# Binding a basic surface on the ribonuclease P protein

This site on the ribonuclease P protein component of Candidatus Berkelbacteria posed a mixed chemical problem. Exposed hydrophobic side chains and a strand's free backbone groups lay among flexible lysines and arginines, which are costly to take out of water. All structures and binding outcomes here were predictions, with no measurements behind them.

Target sequence: MLAKNNRLRDKKTISYIFKNGKRTNGSFFSLIYLPANENNFKAVFLIAKKVSKKATRRNRIRRLLSEAVRLIQKEKNLPKINLVVRVLFDPKEVKLDNIKKDFEKCFEKLS

Starting minibinder, 84 residues: HRKRELFEDLFAYIIVLMEDDNDYDYDYDYNKKVNYEAAESDEELAQAAVLQYNRYLVRNGKKPLSAAEKEKALALARDLLAAQ

Backbone model:
């Protein structure tokens, strides 16, 4: 899981992102995002059951996404955004580094 | 396909705003999906999304939506559609 400071939980903020957010795609997920008022990075991960019927697999995907964000954070500041991540299909053999690069590519478009 | 993307947004939106959990799983099964392709208006699409949410609840062993909960879910769906 993401650190508590990086978890997007506020329903009003999530609603606002869905309505007004910019949209882009990664390799197996879609992103909806807006600049954050609090000068921080916050994200929520939404994983469709069509991705995998196994809850353990969905939880592993969630952990991989969280770990990819943590790896980026070790190297540089995260973008100051509120982010909704929607996992669209099972990435299967995707590696952690590929997810990290996928996020980095998307984050570069924000600068 | 624009209608499919919008329907999936509506369903995800309803789940996130109706559920109290911060780790969200949502259910979309092509073999048992609500027929959103037949929707010819925003209202019909909103109704389809709420019906899909009700199926999600039942499939996860939860009670079907009450009348008040259906109204809340419909209001959420309409709100998102109006912003599009």
């Amino acid at each position: 899981m993401l650190a508590k400071n990086n978890r997007l939980r506020d329903k009003k903020t999530i609603s606002y992102i869905f309505k007004n957010g910019k949209r882009t795609n990664g390799s197996f997920f879609s992103l909806i995002y807006l600049p954050a008022n609090e000068n921080n990075f916050k994200a929520v991960f939404l994983i469709a059951k069509k991705v995998s019927k196994k809850a353990t697999r969905r939880n592993r995907i969630r952990r991989l996404l969280s770990e990819a964000v943590r790896l980026i954070q070790k190297e540089k500041n995260l973008p100051k955004i509120n982010l909704v991540v929607r996992v669209l299909f099972d990435p299967k053999e995707v590696k952690l580094d590929n997810i990290k690069k996928d996020f980095e590519k998307c984050f570069e478009k924000l600068s | 396909h624009r209608k499919r993307e919008l329907f999936e947004d509506l369903f995800a939106y309803i789940i996130v705003l109706m559920e109290d959990d911060n780790d969200y799983d949502y259910d979309y099964d092509y073999n048992k999906k609500v027929n959103y392709e037949a929707a010819e208006s925003d209202e019909e699409l909103a109704q389809a999304a709420v019906l899909q949410y009700n199926r999600y609840l039942v499939r996860n062993g939860k009670k079907p939506l009450s009348a008040a909960e259906k109204e809340k879910a419909l209001a959420l769906a309409r709100d998102l559609l109006a912003a599009q």

Each round altered the parent sequence, meaning the best design so far. Residues belong to the binder unless marked as the target's.

## The paired strand and the first helix

Round 1 made V16→M and Y26→D. V16 had touched target I14 and L46 and hydrogen-bonded through its backbone to target K11. Y26 had covered target L46, I47 and A48, pairing backbones with target I47 and K49. The combination was computed to be strongly unfavorable. No reliable pose emerged, perhaps because aspartate put a charge against hydrophobic surface.

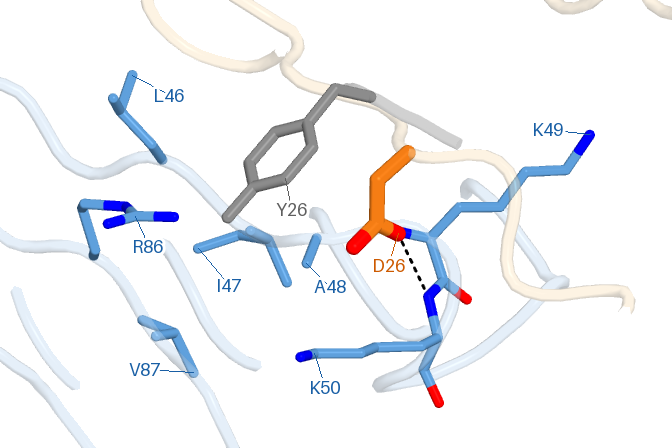
Y26→D near target L46, I47 and A48, with the old side chain gray, the new one orange and target residues blue. Here and below, any dashes link polar atoms that lie close in one sampled model; the text follows the consensus of the predictions, so the two can differ.

Round 2 combined E19→L, Y26→H and Y28→F. E19's backbone had bonded to target K11, Y26 had lain along the target strand, and Y28 had met target K50. The computed effect was unfavorable. L19 kept the backbone bond, but H26 and F28 made no lasting contact, suggesting that the strand had loosened.

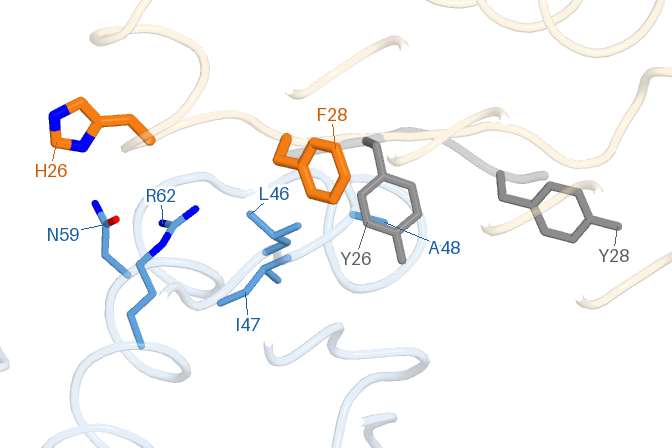
Y26→H and Y28→F near target L46, I47 and A48.

In round 3, L17→Q replaced a leucine resting on target K11 and S15, while Y26→F removed the strand tyrosine's hydroxyl. This was computed to be unfavorable. Q17 bonded to the backbone of target K11, but V16 lost its own bond to that lysine, and F26 retained only target A48 and K49. Reduced hydrophobic coverage was a plausible cause.

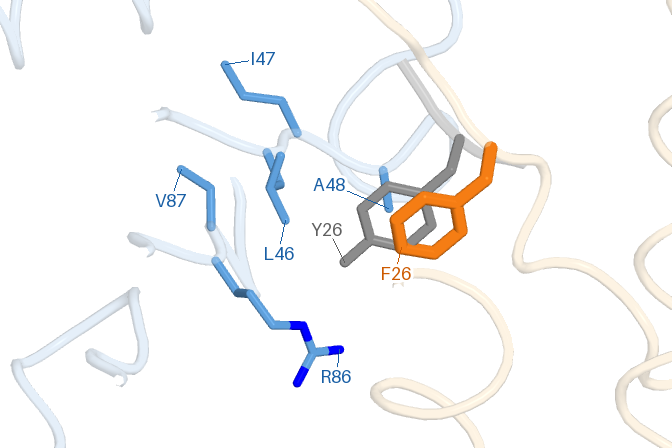
Y26→F beside target L46, I47 and A48.

Round 4 brought D9→M, Y13→L, D27→G and A83→V. D9 had formed salt bridges with target R23 and R86, and Y13 had hydrogen-bonded to target S15 while touching target F18. D27 and A83 had met target K49 and K19, respectively. The set was computed to be highly unfavorable, with no dependable placement. Lost charge pairing and aromatic contact may both have contributed.

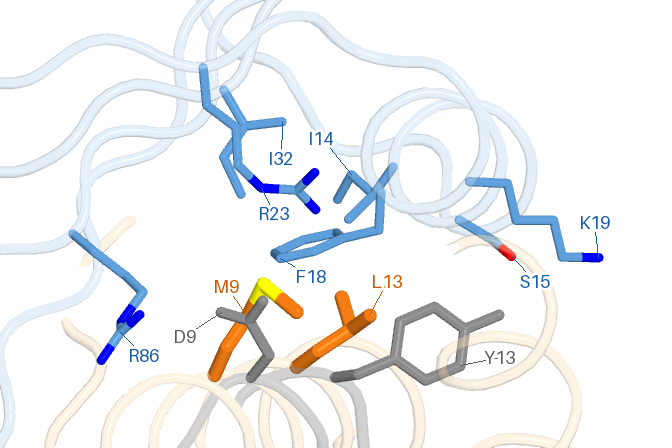
Y13→L and D9→M with target S15, F18, R23 and R86.

Round 5 repeated Y26→D on the paired strand, adding I14→L, M18→N and L57→A at positions without steady target contact. Computed binding was far less favorable, and the pose was uncertain. Aspartate, shared with round 1, was the natural suspect, though it was never tested alone.

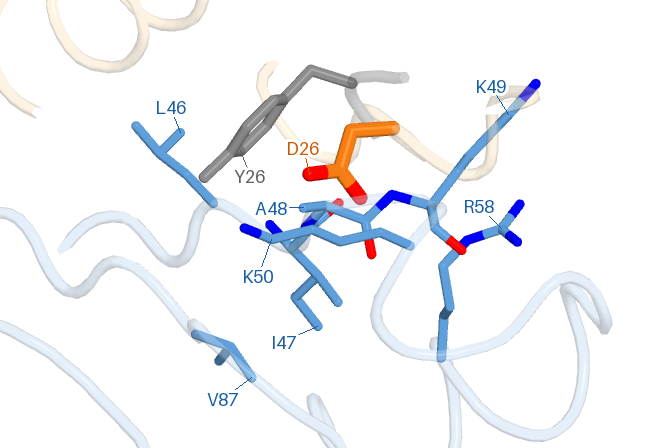
Y26→D alongside target L46 through K50.

Round 6 tried V16→L and D27→E, where valine had rested on target I14 and L46 and aspartate on target K49. The pair was computed to be favorable and entered the parent sequence. L16 additionally reached target F18, and E27 formed a salt bridge with target R58. L17 took over the backbone bond to target K11 and traded target S15 for target I14. An extra carbon probably gave one or both side chains useful reach.

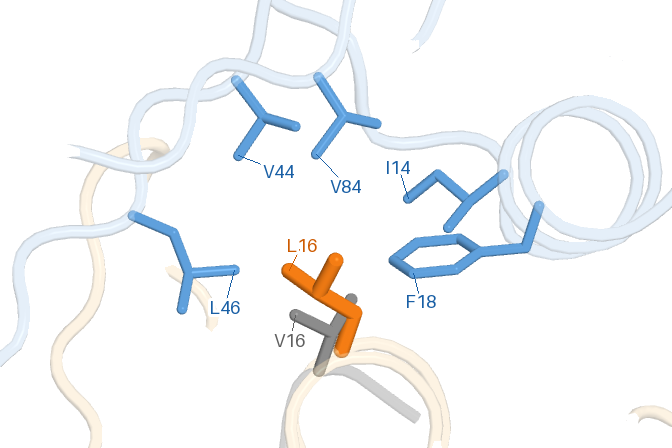
V16→L among target I14, F18, V44 and L46.

## The helical face and neighboring loops

Round 7 introduced Y13→Q, L17→V, N22→R and D79→N. Y13 and L17 had covered the target helix from K11 to F18, N22's backbone had bonded to target R9, and D79 had paired with target K19. The result was computed to be strongly unfavorable. No clear pose remained, possibly reflecting thinner packing and added positive charge.

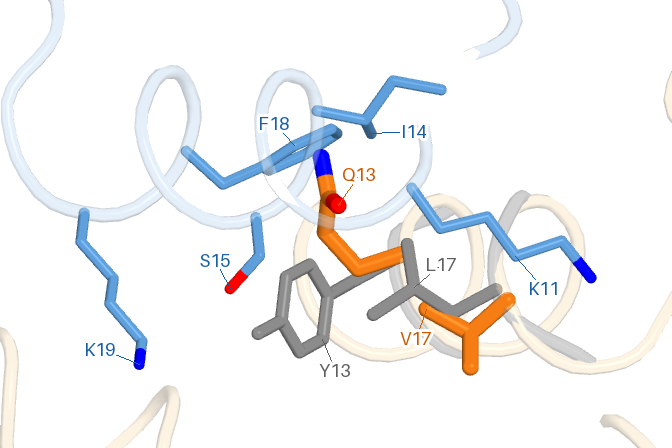
Y13→Q and L17→V by target K11, I14, S15 and F18.

Round 8 made I14→L, L16→F, E27→D and A83→S. I14 had lacked a steady partner, L16 had sat among target I14, F18 and L46, E27 had paired with target R58, and A83 had touched target K19. Together they were computed to be very unfavorable, leaving the placement unresolved. Phenylalanine may have been too bulky, or aspartate too short.

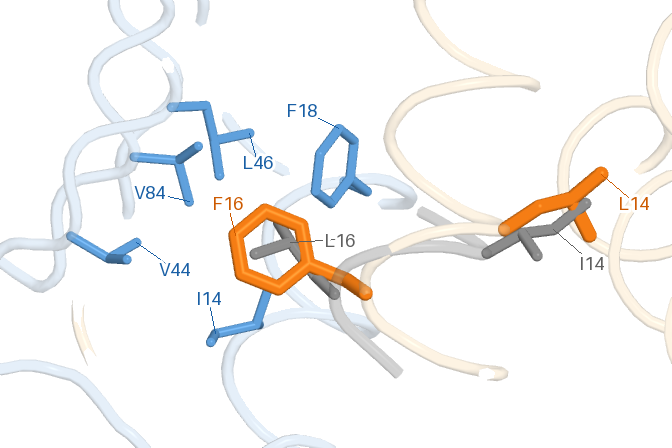
L16→F and I14→L with target I14, F18 and L46.

Round 9 combined A12→S, L16→S, D79→E and L80→F. A12, L16 and L80 had surrounded target F18, while D79 and L80 had engaged target K19. The computed outcome was strongly unfavorable. There was no trustworthy pose, but polar serines would probably have covered this hydrophobic patch poorly.

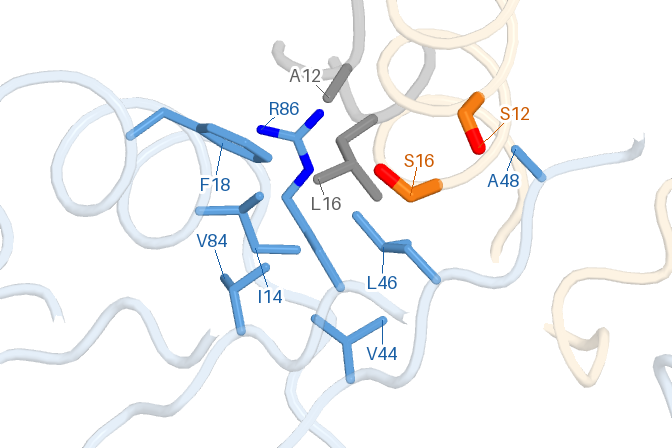
L16→S and A12→S near target I14, F18 and L46.

In round 10 came E8→K, L17→A and L80→M. E8 had grazed target R86, L17 had contacted target K11 and I14, and L80 had lain against target F18 and K19. These were computed to be highly unfavorable, with no settled binding mode. Charge repulsion and lost packing were both plausible.

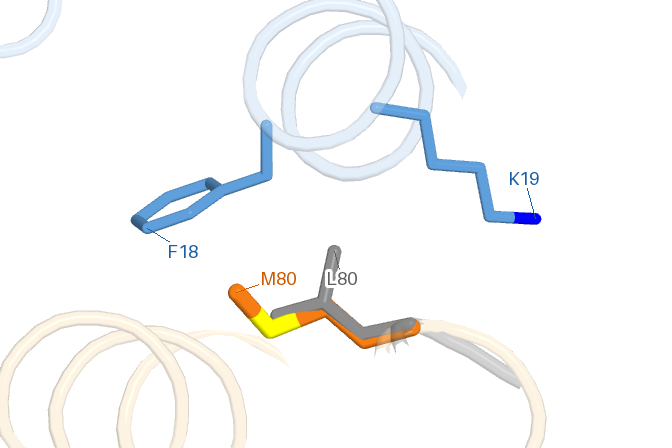
L80→M beside target F18 and K19.

Round 11 tested A12→P, E27→S and N60→L, whose original side chains had engaged target F18, R58 and K49, respectively. Binding was computed to be much less favorable, and no pose was reliable. Proline may have disrupted the first helix, while serine could not preserve a salt bridge.

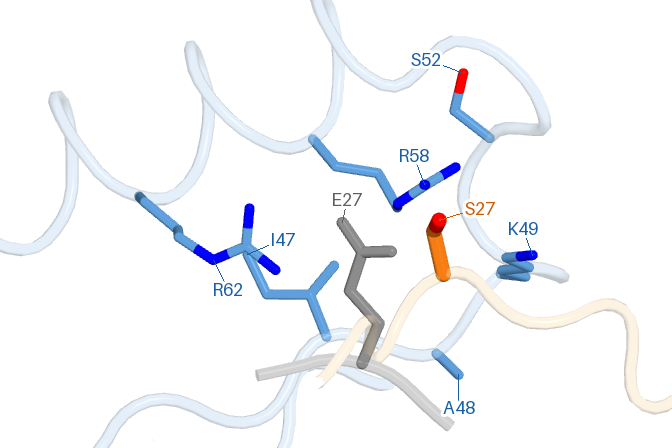
E27→S near target K49, R58 and R62.

Round 12 made Y13→H, Y24→F and Y28→Q. Y13 had contacted target S15 and F18. By then Y24 lay against target R7, V44 and F45, and Y28 touched target A48 and paired backbones with target K49. The trio was computed to be strongly unfavorable. Without a credible pose, contacts could not show which tyrosine mattered.

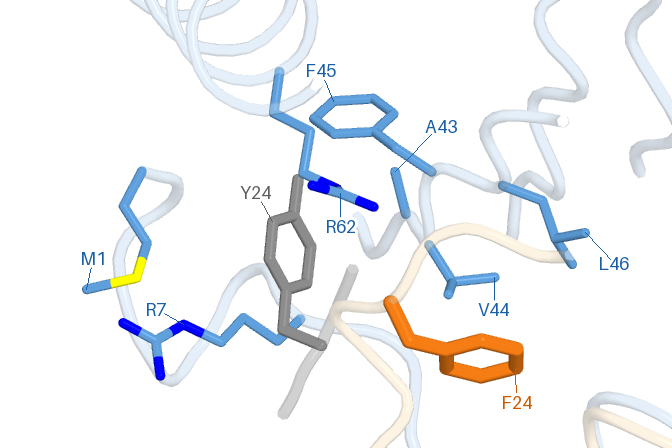
Y24→F with target R7, V44 and F45.

Round 13 brought A12→L, I15→L and K33→E. Only A12 had a steady partner, target F18. The changes were computed to be favorable and were carried forward. L12 reached target F18, L46 and R86, while L15 and E33 made no stable contact. Elsewhere, E8 gained a salt bridge to target R86, Y26 met target V44, Y28 paired backbones with target I47, and Y30 left target K50. Leucine filling space at position 12 was the likeliest explanation, although it was not isolated.

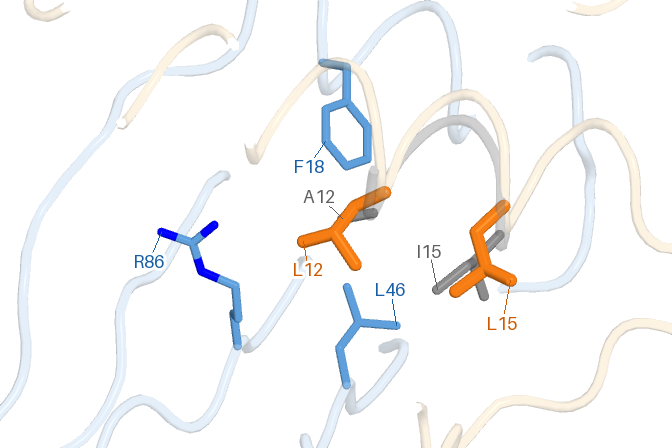
A12→L and I15→L near target F18, L46 and R86.

## The charged rim

Round 14 applied D79→F, L80→I and A83→D to the third helix, where all had contacted target K19. The set was computed to be very unfavorable. F79 still touched that lysine and made a backbone hydrogen bond with it, I80 kept leucine's partners, D83 lost contact, and Y24 gained target V44. The missing salt bridge at position 79 may have outweighed the new contacts.

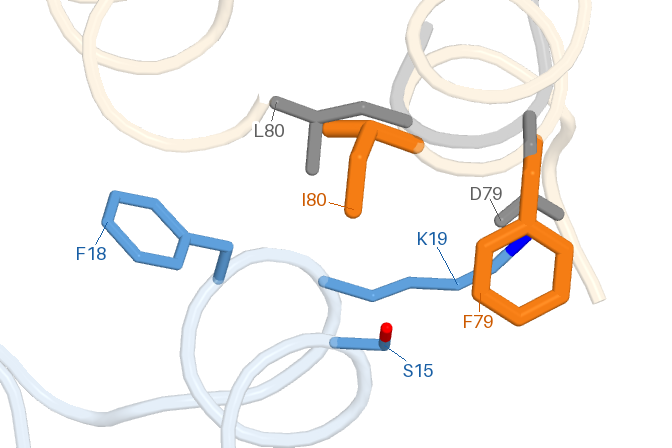
L80→I and D79→F by target S15, F18 and K19.

Round 15 made D29→E, N31→D, K63→E and A67→E. D29 had brushed target K49, and the others had no regular partners. Computed to be favorable, this variant became the parent sequence. E29 settled against target K49, L16 gained target V44, and N22 packed against target R9. The other new acids made no steady contact, so longer-range attraction to the basic target may have helped.

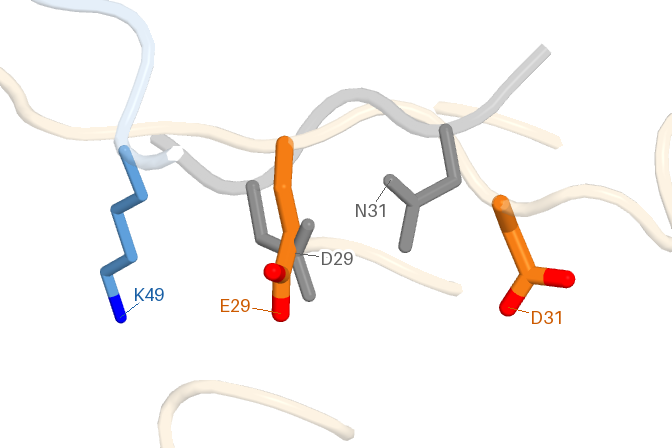
D29→E and N31→D with target K49.

Round 16 paired L15→V with E27→Q. L15 had skimmed target L46, while E27 had touched target K49 and formed salt bridges with target R58 and R62. The pair was computed to be unfavorable and was not kept. Q27 made only a hydrogen bond to target R58, and V15 had no stable contact. L16 lost target V44, which Y24 picked up while leaving target L2. Neutralizing the glutamate probably accounted for part of the cost.

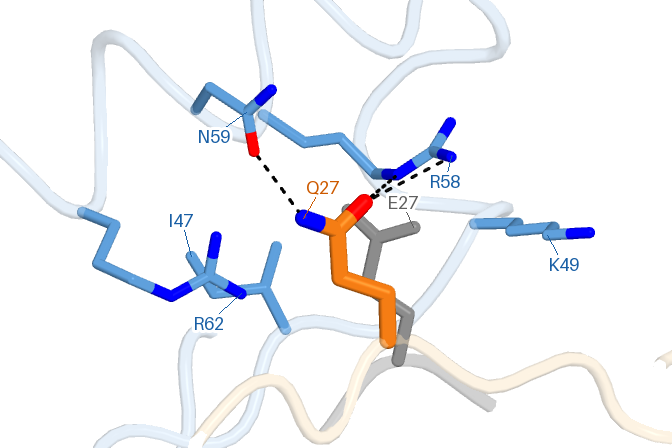
E27→Q beside target K49, R58 and R62.

## The whole interface

The best design came from round 15, with predicted binding far more favorable than at the start. It carried A12→L, I15→L, V16→L, D27→E, D29→E, N31→D, K33→E, K63→E and A67→E.

Final sequence: HRKRELFEDLFLYILLLMEDDNDYDYEYEYDKEVNYEAAESDEELAQAAVLQYNRYLVRNGKEPLSEAEKEKALALARDLLAAQ

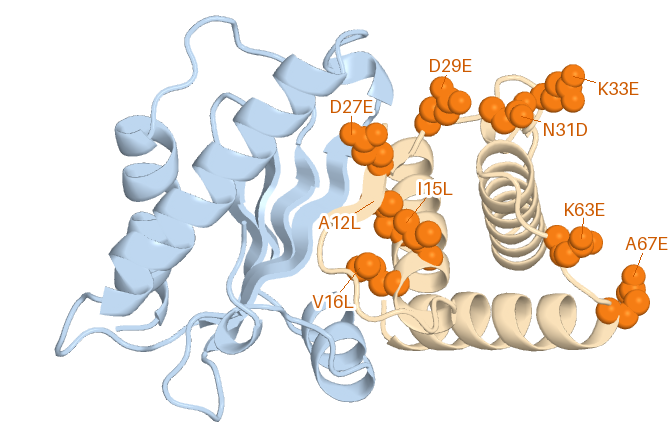
The final complex, with the target pale blue, the binder pale orange and side chains that differ from the start as orange spheres.

The predictions favored a hydrophobic center with an acidic border, although grouped changes left each positional preference an inference. On the helices, this meant leucines at 12, 16, 17 and 80 covering the patch around target I14, F18 and L46, with Y13 hydrogen-bonding to target S15. Along the strand, it meant tyrosines at 24, 26 and 28, pairing backbones with target F45, I47 and K49 in a register shifted from the start. At the border, it meant carboxylates: E8 for target R86, D9 for target R23, D25 for target R62, E27 for target R58 and R62, and D79 for target K19.

The predictions disfavored combinations that removed those charges, replaced the interface tyrosines, shortened L17, or put serine or proline at 12 or serine or phenylalanine at 16. They favored leucine-sized packing on the patch, an intact paired strand, and acids long enough to reach the target's arginines.